The target is a PqqD family protein from Bacteroides. Its binding site spans a group of helices, several strands and the loops between them.

Target sequence: MMIDNRILHTKNNLKLRKIGNQYMIVEVCDELINMSDVYSMNKTAANIWERIDKGGCTFDELLEFICDTYDVLKDKASYDLKKLLEEWESYGLIY

Starting minibinder, 91 residues: NSEGEYDLIDVERQKGSEEVAELLLKIVKNYFEKGEPLTKDEVKFIKELVKQLFKKYEKKKKKGKKVDDKFFKILKEVEKLADKIRKELSN

Predicted complex (target, then binder):
């Protein structure tokens, strides 16, 4: 949970794929894609996902990454990140 | 987009094969209608998804279950447009 600033991890077997101006997270098991749950997202969300996928990341590290990468106020980034991570956790995409 | 532009974060869950097919259709149509680029590898991935979606349709059909004509038509259109895009990228 981001409240305790634990290291967040992506679920195993998820792959991020760019398709045009969008990105997809797909679950791949034995080279088959699970069509029951596919997640599309924009570049900003995908960049945040990739930061977590590179070996884990705390909420504070993600917030620093966003503020270093984008011209955005820290309070806005914090609010957006909290909502994003809660949504991803609810889908079972991160733990 | 570059890392310098902060877009509104947008995430959408696609529940099942029908919504995935509709998303793929939108993507291939946007190539023609909005000029949104696709690479050869991206088109290849779209075709792989279409192939797997056809297999699910065929399995459902073989089991005697009622099949969705709209879903089949969407897949055929995606396949047609993806083939056209691939040919354009090969020239």

All structures and binding outcomes here come from computation, and none has been measured. Each mutant of the binder is compared with its parent, the best design so far.

## Phenylalanine to glutamine

The binder's Phe45, in its second helix, rests against the target's Arg17, Ile19 and Ile33. How does F45Q change affinity? It probably lowers it. Of those partners, glutamine keeps only Ile19, suggesting that a flexible polar chain covers this patch less well than a broad ring.

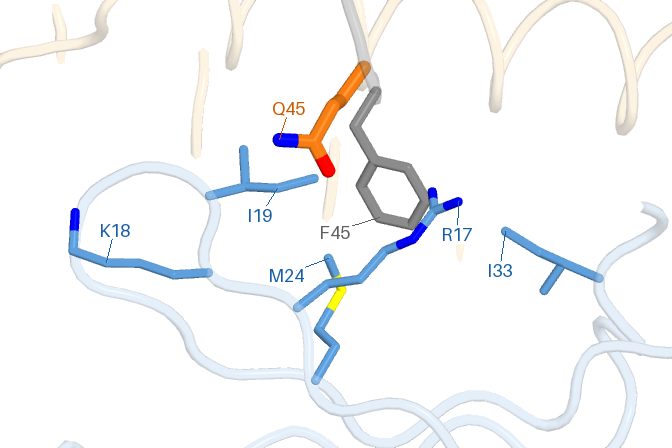
F45Q, with the old side chain gray, the new one orange, and target residues including Arg17, Ile19 and Ile33 blue. The close-ups each come from a single predicted structure, whose polar contacts are dashed; a bond that most other predictions lack is treated as absent in the text.

## A longer acid

The binder's Asp7, in the opening loop, hydrogen-bonds through its backbone to the target's Thr44. Does D7E reduce affinity? No, it is predicted to raise it. Glu7 keeps that bond and adds one to the target's Asn42, plausibly thanks to its longer reach. This mutant becomes the parent.

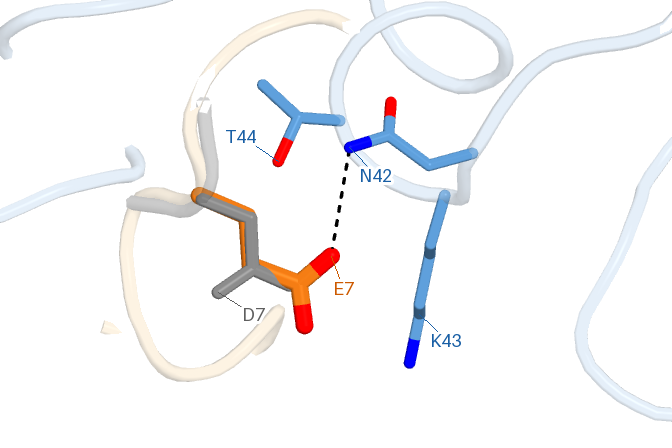
D7E beside the target's Asn42, Lys43 and Thr44.

## Histidine in the strand

The binder's Gln14 pairs backbones with the target's Val38 and lies against it. Is binding diminished by Q14H? No, it is modelled as about the same, and the parent stays. His14 touches the target's Tyr39 and hydrogen-bonds to Ser40 while preserving the backbone pairing, which may be what matters most.

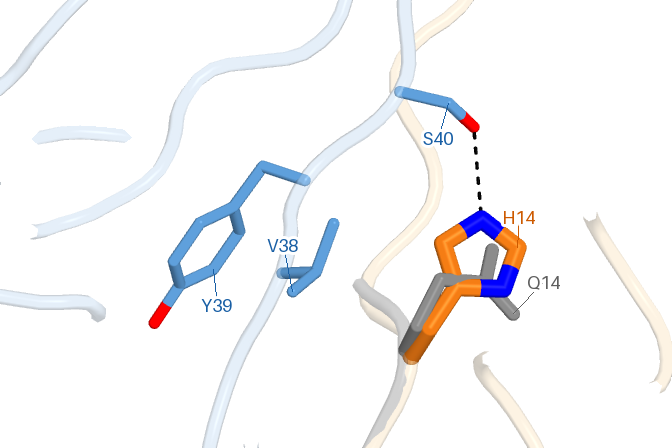
Q14H with the target's Val38, Tyr39 and Ser40.

## Loop, strand and helix

The binder's Glu7 hydrogen-bonds to the target's Asn42 and Thr44, Gln14 to Val38, and Gln52 to Ile33. Is E7L/Q14T/Q52L a stronger binder than the parent? No, it is predicted to be far weaker.

Leu7 finds no steady partner, and Leu52 touches the target's Ile33 without the hydrogen bond. Thr14 leaves the target's Val38 for Tyr39, Glu87, Trp88 and Tyr91. The strand appears to slip out of register, though no single mutation can be blamed.

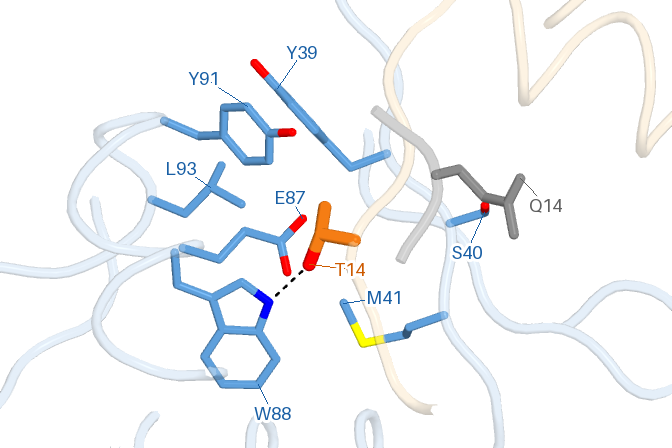
Q14T, with the old binder laid onto the new pose, near the target's Tyr39, Glu87, Trp88 and Tyr91.

## Leucines in and out

The binder's Glu3 only grazes the target, while its loop residue Leu38 touches the target's Ile19, and its helical Leu49 meets Ile33 and Met35. Is E3L/L38D/L49F predicted to be the better binder? No, it comes out worse.

Leu3 reaches the target's Asn47 and Thr69, and Phe49 adds Met24 and Val38, but Asp38 has no lasting contact. Replacing a hydrophobic partner of Ile19 with a charge may outweigh those gains.

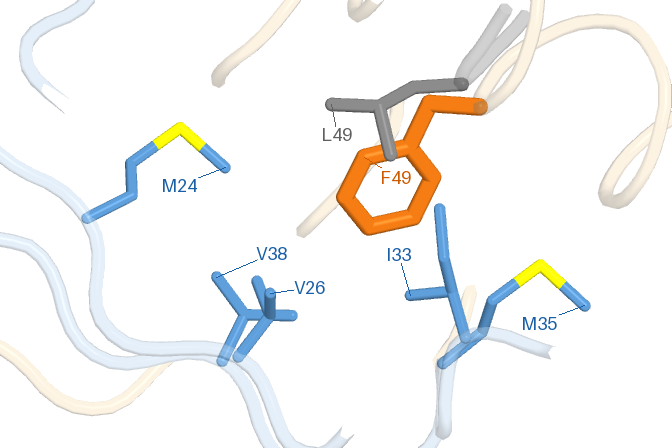
L49F among the target's Met24, Ile33, Met35 and Val38.

## Acid to amide

In the second helix, the binder's Glu42 forms a salt bridge with the target's Lys18, touches Ile19 and hydrogen-bonds to the Gly20 backbone. What does E42Q do to affinity? It probably lowers it. Gln42 keeps the packing and bonds to the backbones of Lys18 and Gly20, so the missing charge pair is the likely cost.

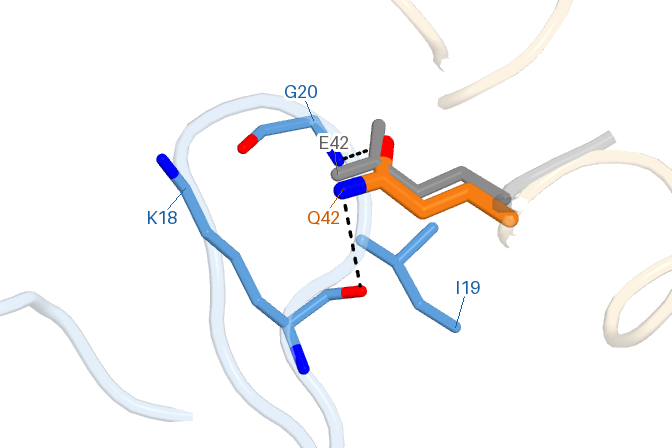
E42Q against the target's Lys18, Ile19 and Gly20.

## Positions 3, 13 and 49

The binder's strand residue Arg13 makes a salt bridge to the target's Asp37 and lies against Tyr39 and Tyr91. Glu3 sits at the fringe, and Leu49 covers the target's Ile33 and Met35. Does E3Q/R13M/L49Y reduce affinity? Yes, the predicted drop is large.

Gln3 bonds to the target's Asn47, Met13 keeps the aromatic neighbours without the salt bridge, and Tyr49 trades the target's Ile33 for Val38. The lost charge and a hydroxyl on a greasy patch could both contribute.

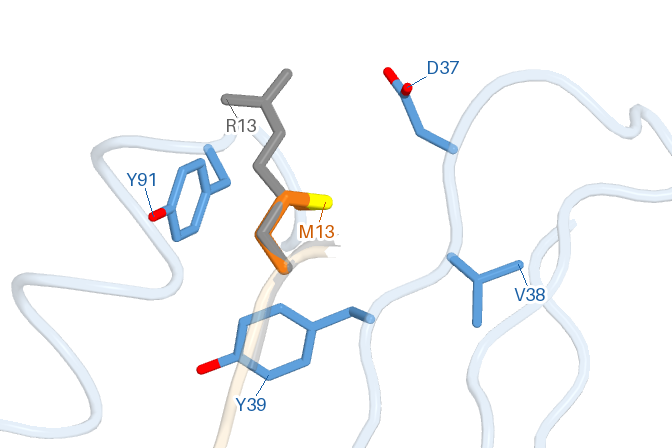
R13M near the target's Asp37, Tyr39 and Tyr91.

## Glutamine to leucine

The binder's Gln52, in the second helix, touches the target's Leu32 and Met35 and hydrogen-bonds to the Ile33 backbone. Is binding diminished by Q52L alone? Yes, according to the prediction. Leucine settles against Ile33 and Met35, but its side chain cannot form a hydrogen bond, and the packing apparently does not compensate.

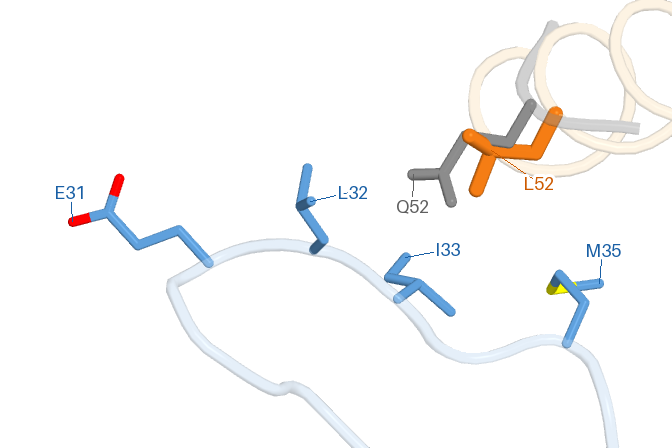
Q52L beside the target's Leu32, Ile33 and Met35.

## A ring at position 53

Next along that helix, the binder's Leu53 leans on the target's Met35. Does L53Y bind more strongly than the parent? No, it is computed to bind far more weakly. Tyr53 still touches Met35, while the binder's Val11 shifts from the target's Met41 to Trp88. Tyrosine may be too bulky, but the contacts do not explain so large a loss.

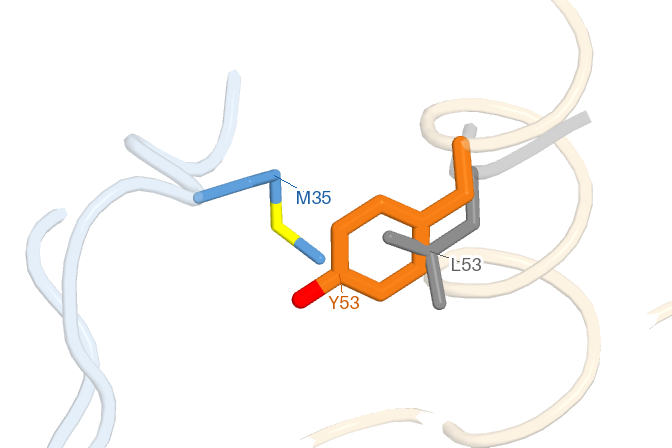
L53Y with the target's Met35.

## Positions 9, 10 and 45

In the binder's loop, Ile9 touches the target's Asp80 and Leu84, and Asp10 pairs backbones with Asn42. Phe45 covers the target's Arg17, Ile19 and Ile33. Is I9M/D10A/F45E predicted to bind better? No, far worse.

Met9 adds the target's Ile48, Ile66 and Leu81, and Ala10 keeps its pairing. Glu45 gains a salt bridge to the target's Arg17 but loses Ile33. As in F45Q, removing the ring is a plausible cause, though it is not isolated here.

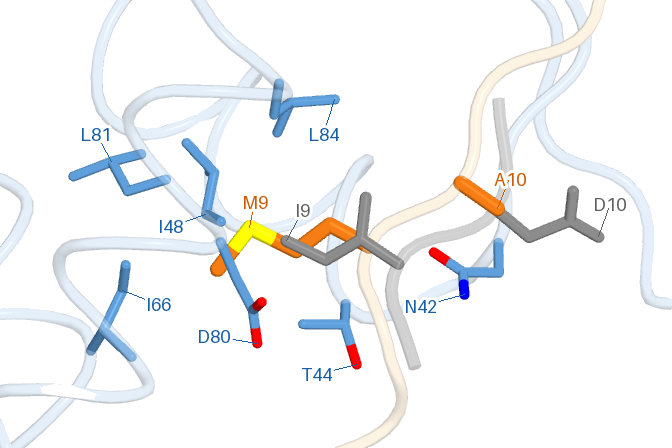
I9M/D10A near the target's Asn42, Ile48, Asp80 and Leu84.

## Shorter chains and a tryptophan

The binder's Glu3 is peripheral, whereas Glu42 pairs with the target's Lys18 and Gln52 bonds to the target's Ile33. How does E3D/E42W/Q52N change affinity? It probably lowers it greatly. No reliable bound arrangement emerges, so new contacts cannot be read. Disturbing two polar anchors together would fit the results for E42Q and Q52L.

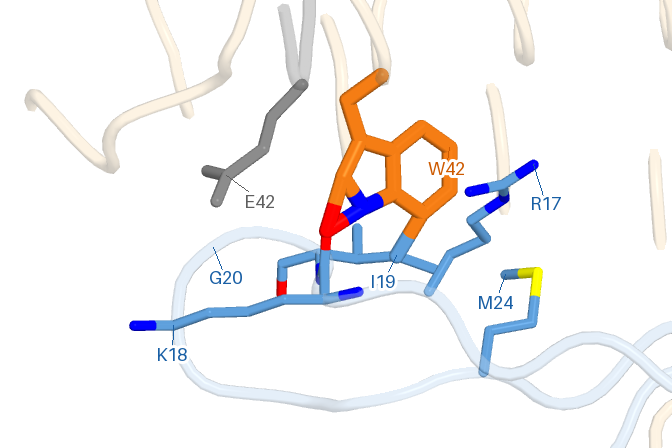
E42W with the target's Lys18, Ile19 and Gly20.

## Leucine to alanine

The binder's Leu49 spans the target's Ile33 and Met35. Does L49A reduce affinity? Yes, it is expected to. Alanine reaches only Met35, and the binder's Gln52 loses its hydrogen bond to Ile33. A methyl group seems too small to fill this hydrophobic space.

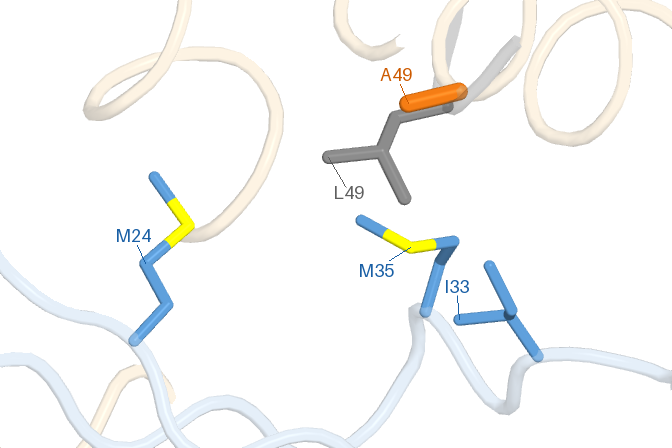
L49A facing the target's Met24, Ile33 and Met35.

## Branched side chains

The binder's Leu8 and Glu12 make backbone hydrogen bonds to the target's Asn42 and Ser40 respectively, while Leu49 sits on Ile33 and Met35. Is binding diminished in L8I/E12L/L49T? Yes, predicted binding falls sharply.

Ile8 moves onto the target's Asp80 and Leu84, Leu12 loses its pairing, and Thr49 retains only Met35. The binder's Gly16 also lets go of the target's Ser36. A loosened strand and thinner helix packing probably share the blame.

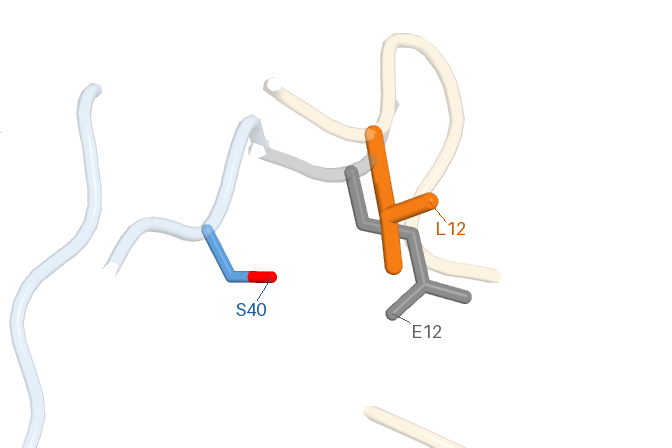
E12L beside the target's Ser40.

## Aspartate to glutamine

The binder's Asp10 lies against the target's Asn42, their backbones hydrogen-bonded. Is D10Q a stronger binder than the parent? No, it is predicted to be equivalent and is not kept. Gln10 preserves both contacts and adds another bond from its backbone to Asn42, suggesting that the main chain does the work here.

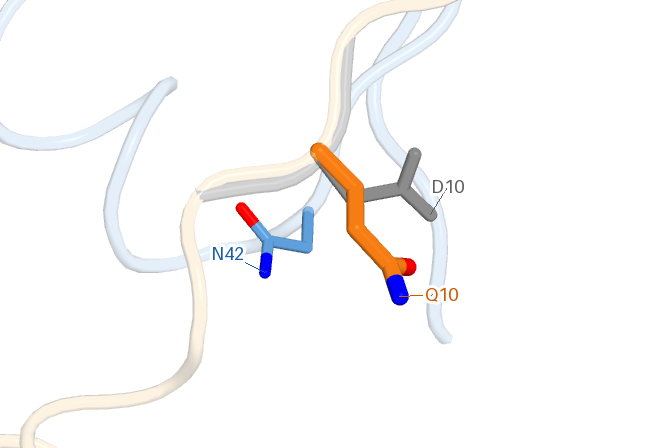
D10Q next to the target's Asn42.

## Positions 11, 13 and 56

The binder's Val11, just before the strand, touches the target's Met41. Arg13 forms its salt bridge with the target's Asp37, and Lys56 merely brushes Ser36. Is V11T/R13H/K56A predicted to be the better binder? Yes, and it becomes the parent.

Thr11 hydrogen-bonds to the target's Glu87 and Trp88, His13 to Asp37, and both lie against Tyr39 and Tyr91. Ala56 has no steady partner. The binder's loop also shifts, with Leu8 replacing Ile9 against the target's Asp80 and Leu84. Threonine's hydroxyl may favor this arrangement, but the credit belongs to the mutations as a set.

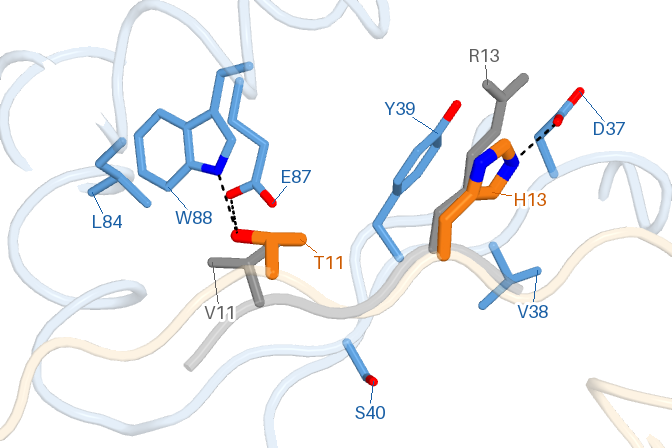
V11T/R13H among the target's Asp37, Tyr39, Glu87 and Trp88.

## Aromatics for isoleucines

In this parent, Glu7 bonds through its backbone to the target's Asn42 and Thr44. Ile9 touches the target's Asn42, and the helical Ile46 meets its Ile19. How does E7L/I9Y/I46W change affinity? It probably lowers it a great deal.

Leu7 and Tyr9 preserve those loop contacts, but Trp46 has no stable hold on the target. The large ring may not fit where isoleucine does, although the loop mutations could also contribute.

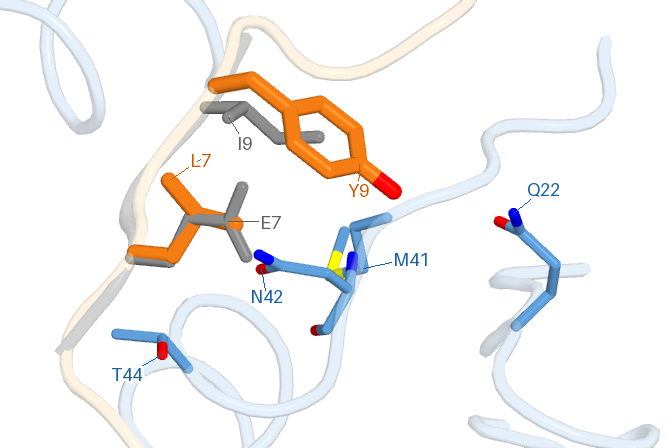
E7L/I9Y near the target's Met41, Asn42 and Thr44.

## Along the opening loop

The binder's Tyr6 nestles among the target's Thr44, Ile66, Tyr70, Val72 and Lys76 and hydrogen-bonds to Asp80. Glu5 skims the surface, and Asp10 now sits near the target's similarly charged Glu87. Does E5M/Y6F/D10H reduce affinity? Yes, in the model it does.

Met5 touches the target's Tyr70 and His10 pairs with Asn42, but Phe6 lacks the hydroxyl to bond with Asp80. The binder's Leu8 also loses some packing. These losses may outweigh any relief of charge repulsion.

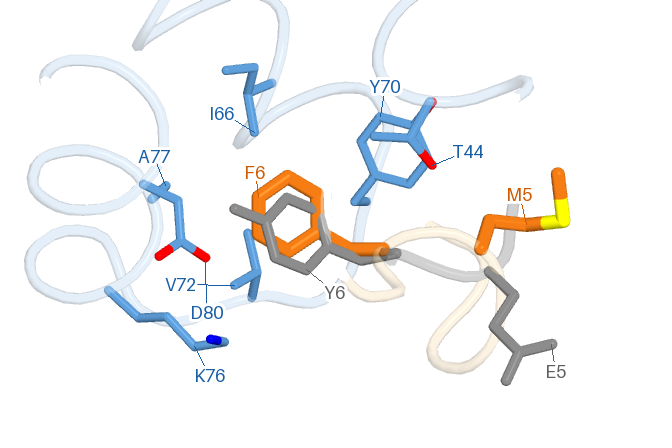
E5M/Y6F with the target's Ile66, Tyr70, Val72 and Asp80.

## Leucine to proline

The binder's Leu8 lies among the target's Thr44, Ala45, Ile48, Asp80 and Leu84. Is binding diminished by L8P? No, predicted binding is about the same, and the parent stays. Pro8 gives up that packing and makes a backbone bond to the target's Asn42. The binder's Ile9 moves onto Thr44 and Ile48, apparently standing in for its neighbour.

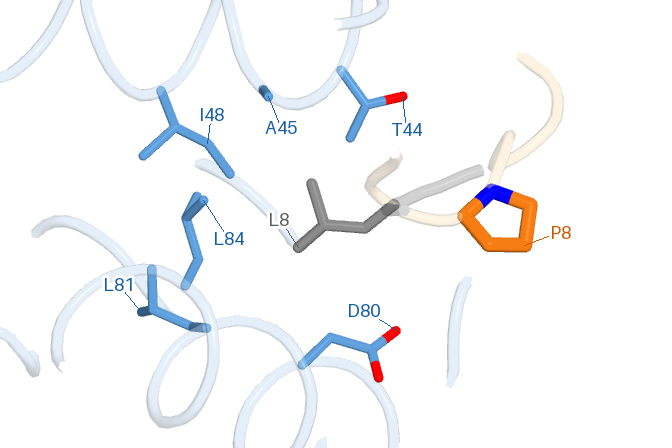
L8P beside the target's Thr44, Ile48, Asp80 and Leu84.

## What this target wants

The best design carries D7E/V11T/R13H/K56A. It is predicted to bind better than the start, with a confidently modelled interface.

Final sequence: NSEGEYELIDTEHQKGSEEVAELLLKIVKNYFEKGEPLTKDEVKFIKELVKQLFKAYEKKKKKGKKVDDKFFKILKEVEKLADKIRKELSN

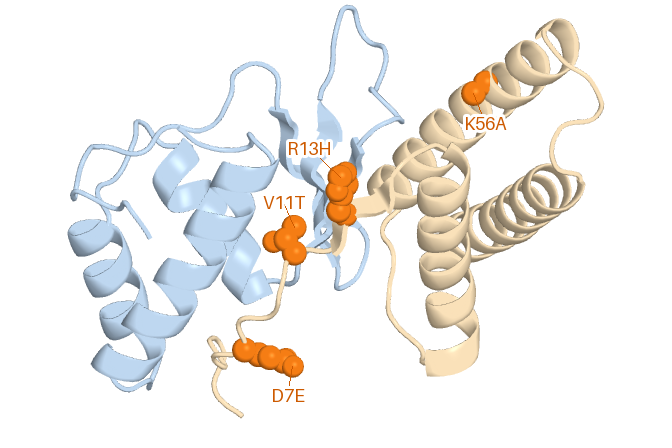
The final complex, with the target pale blue, the binder pale orange and side chains that differ from the start as orange spheres.

In the binder's opening loop, the predictions favor Tyr6 with its hydroxyl, glutamate over aspartate at position 7, and a hydrophobic side chain at 8 or 9 against the target's helices. Next they favor Thr11 and His13, tested only alongside K56A, which offer hydrogen bonds to the target's Glu87, Trp88 and Asp37. Binder positions 12, 14 and 16 hold the target through backbone pairing, and mutants that break it fare far worse.

On the binder's helical side, the predictions favor hydrophobic Leu38, Phe45, Ile46, Leu49 and Leu53 over the target's Ile19, Ile33 and Met35. Two polar binder residues flank them: an acid at 42 for the target's Lys18, and glutamine at 52 for its Ile33 backbone. The single mutations give the clearest predicted warnings: avoid neutralizing position 42, making 45 polar, shrinking 49, removing the amide at 52 or putting a bulky tyrosine at 53.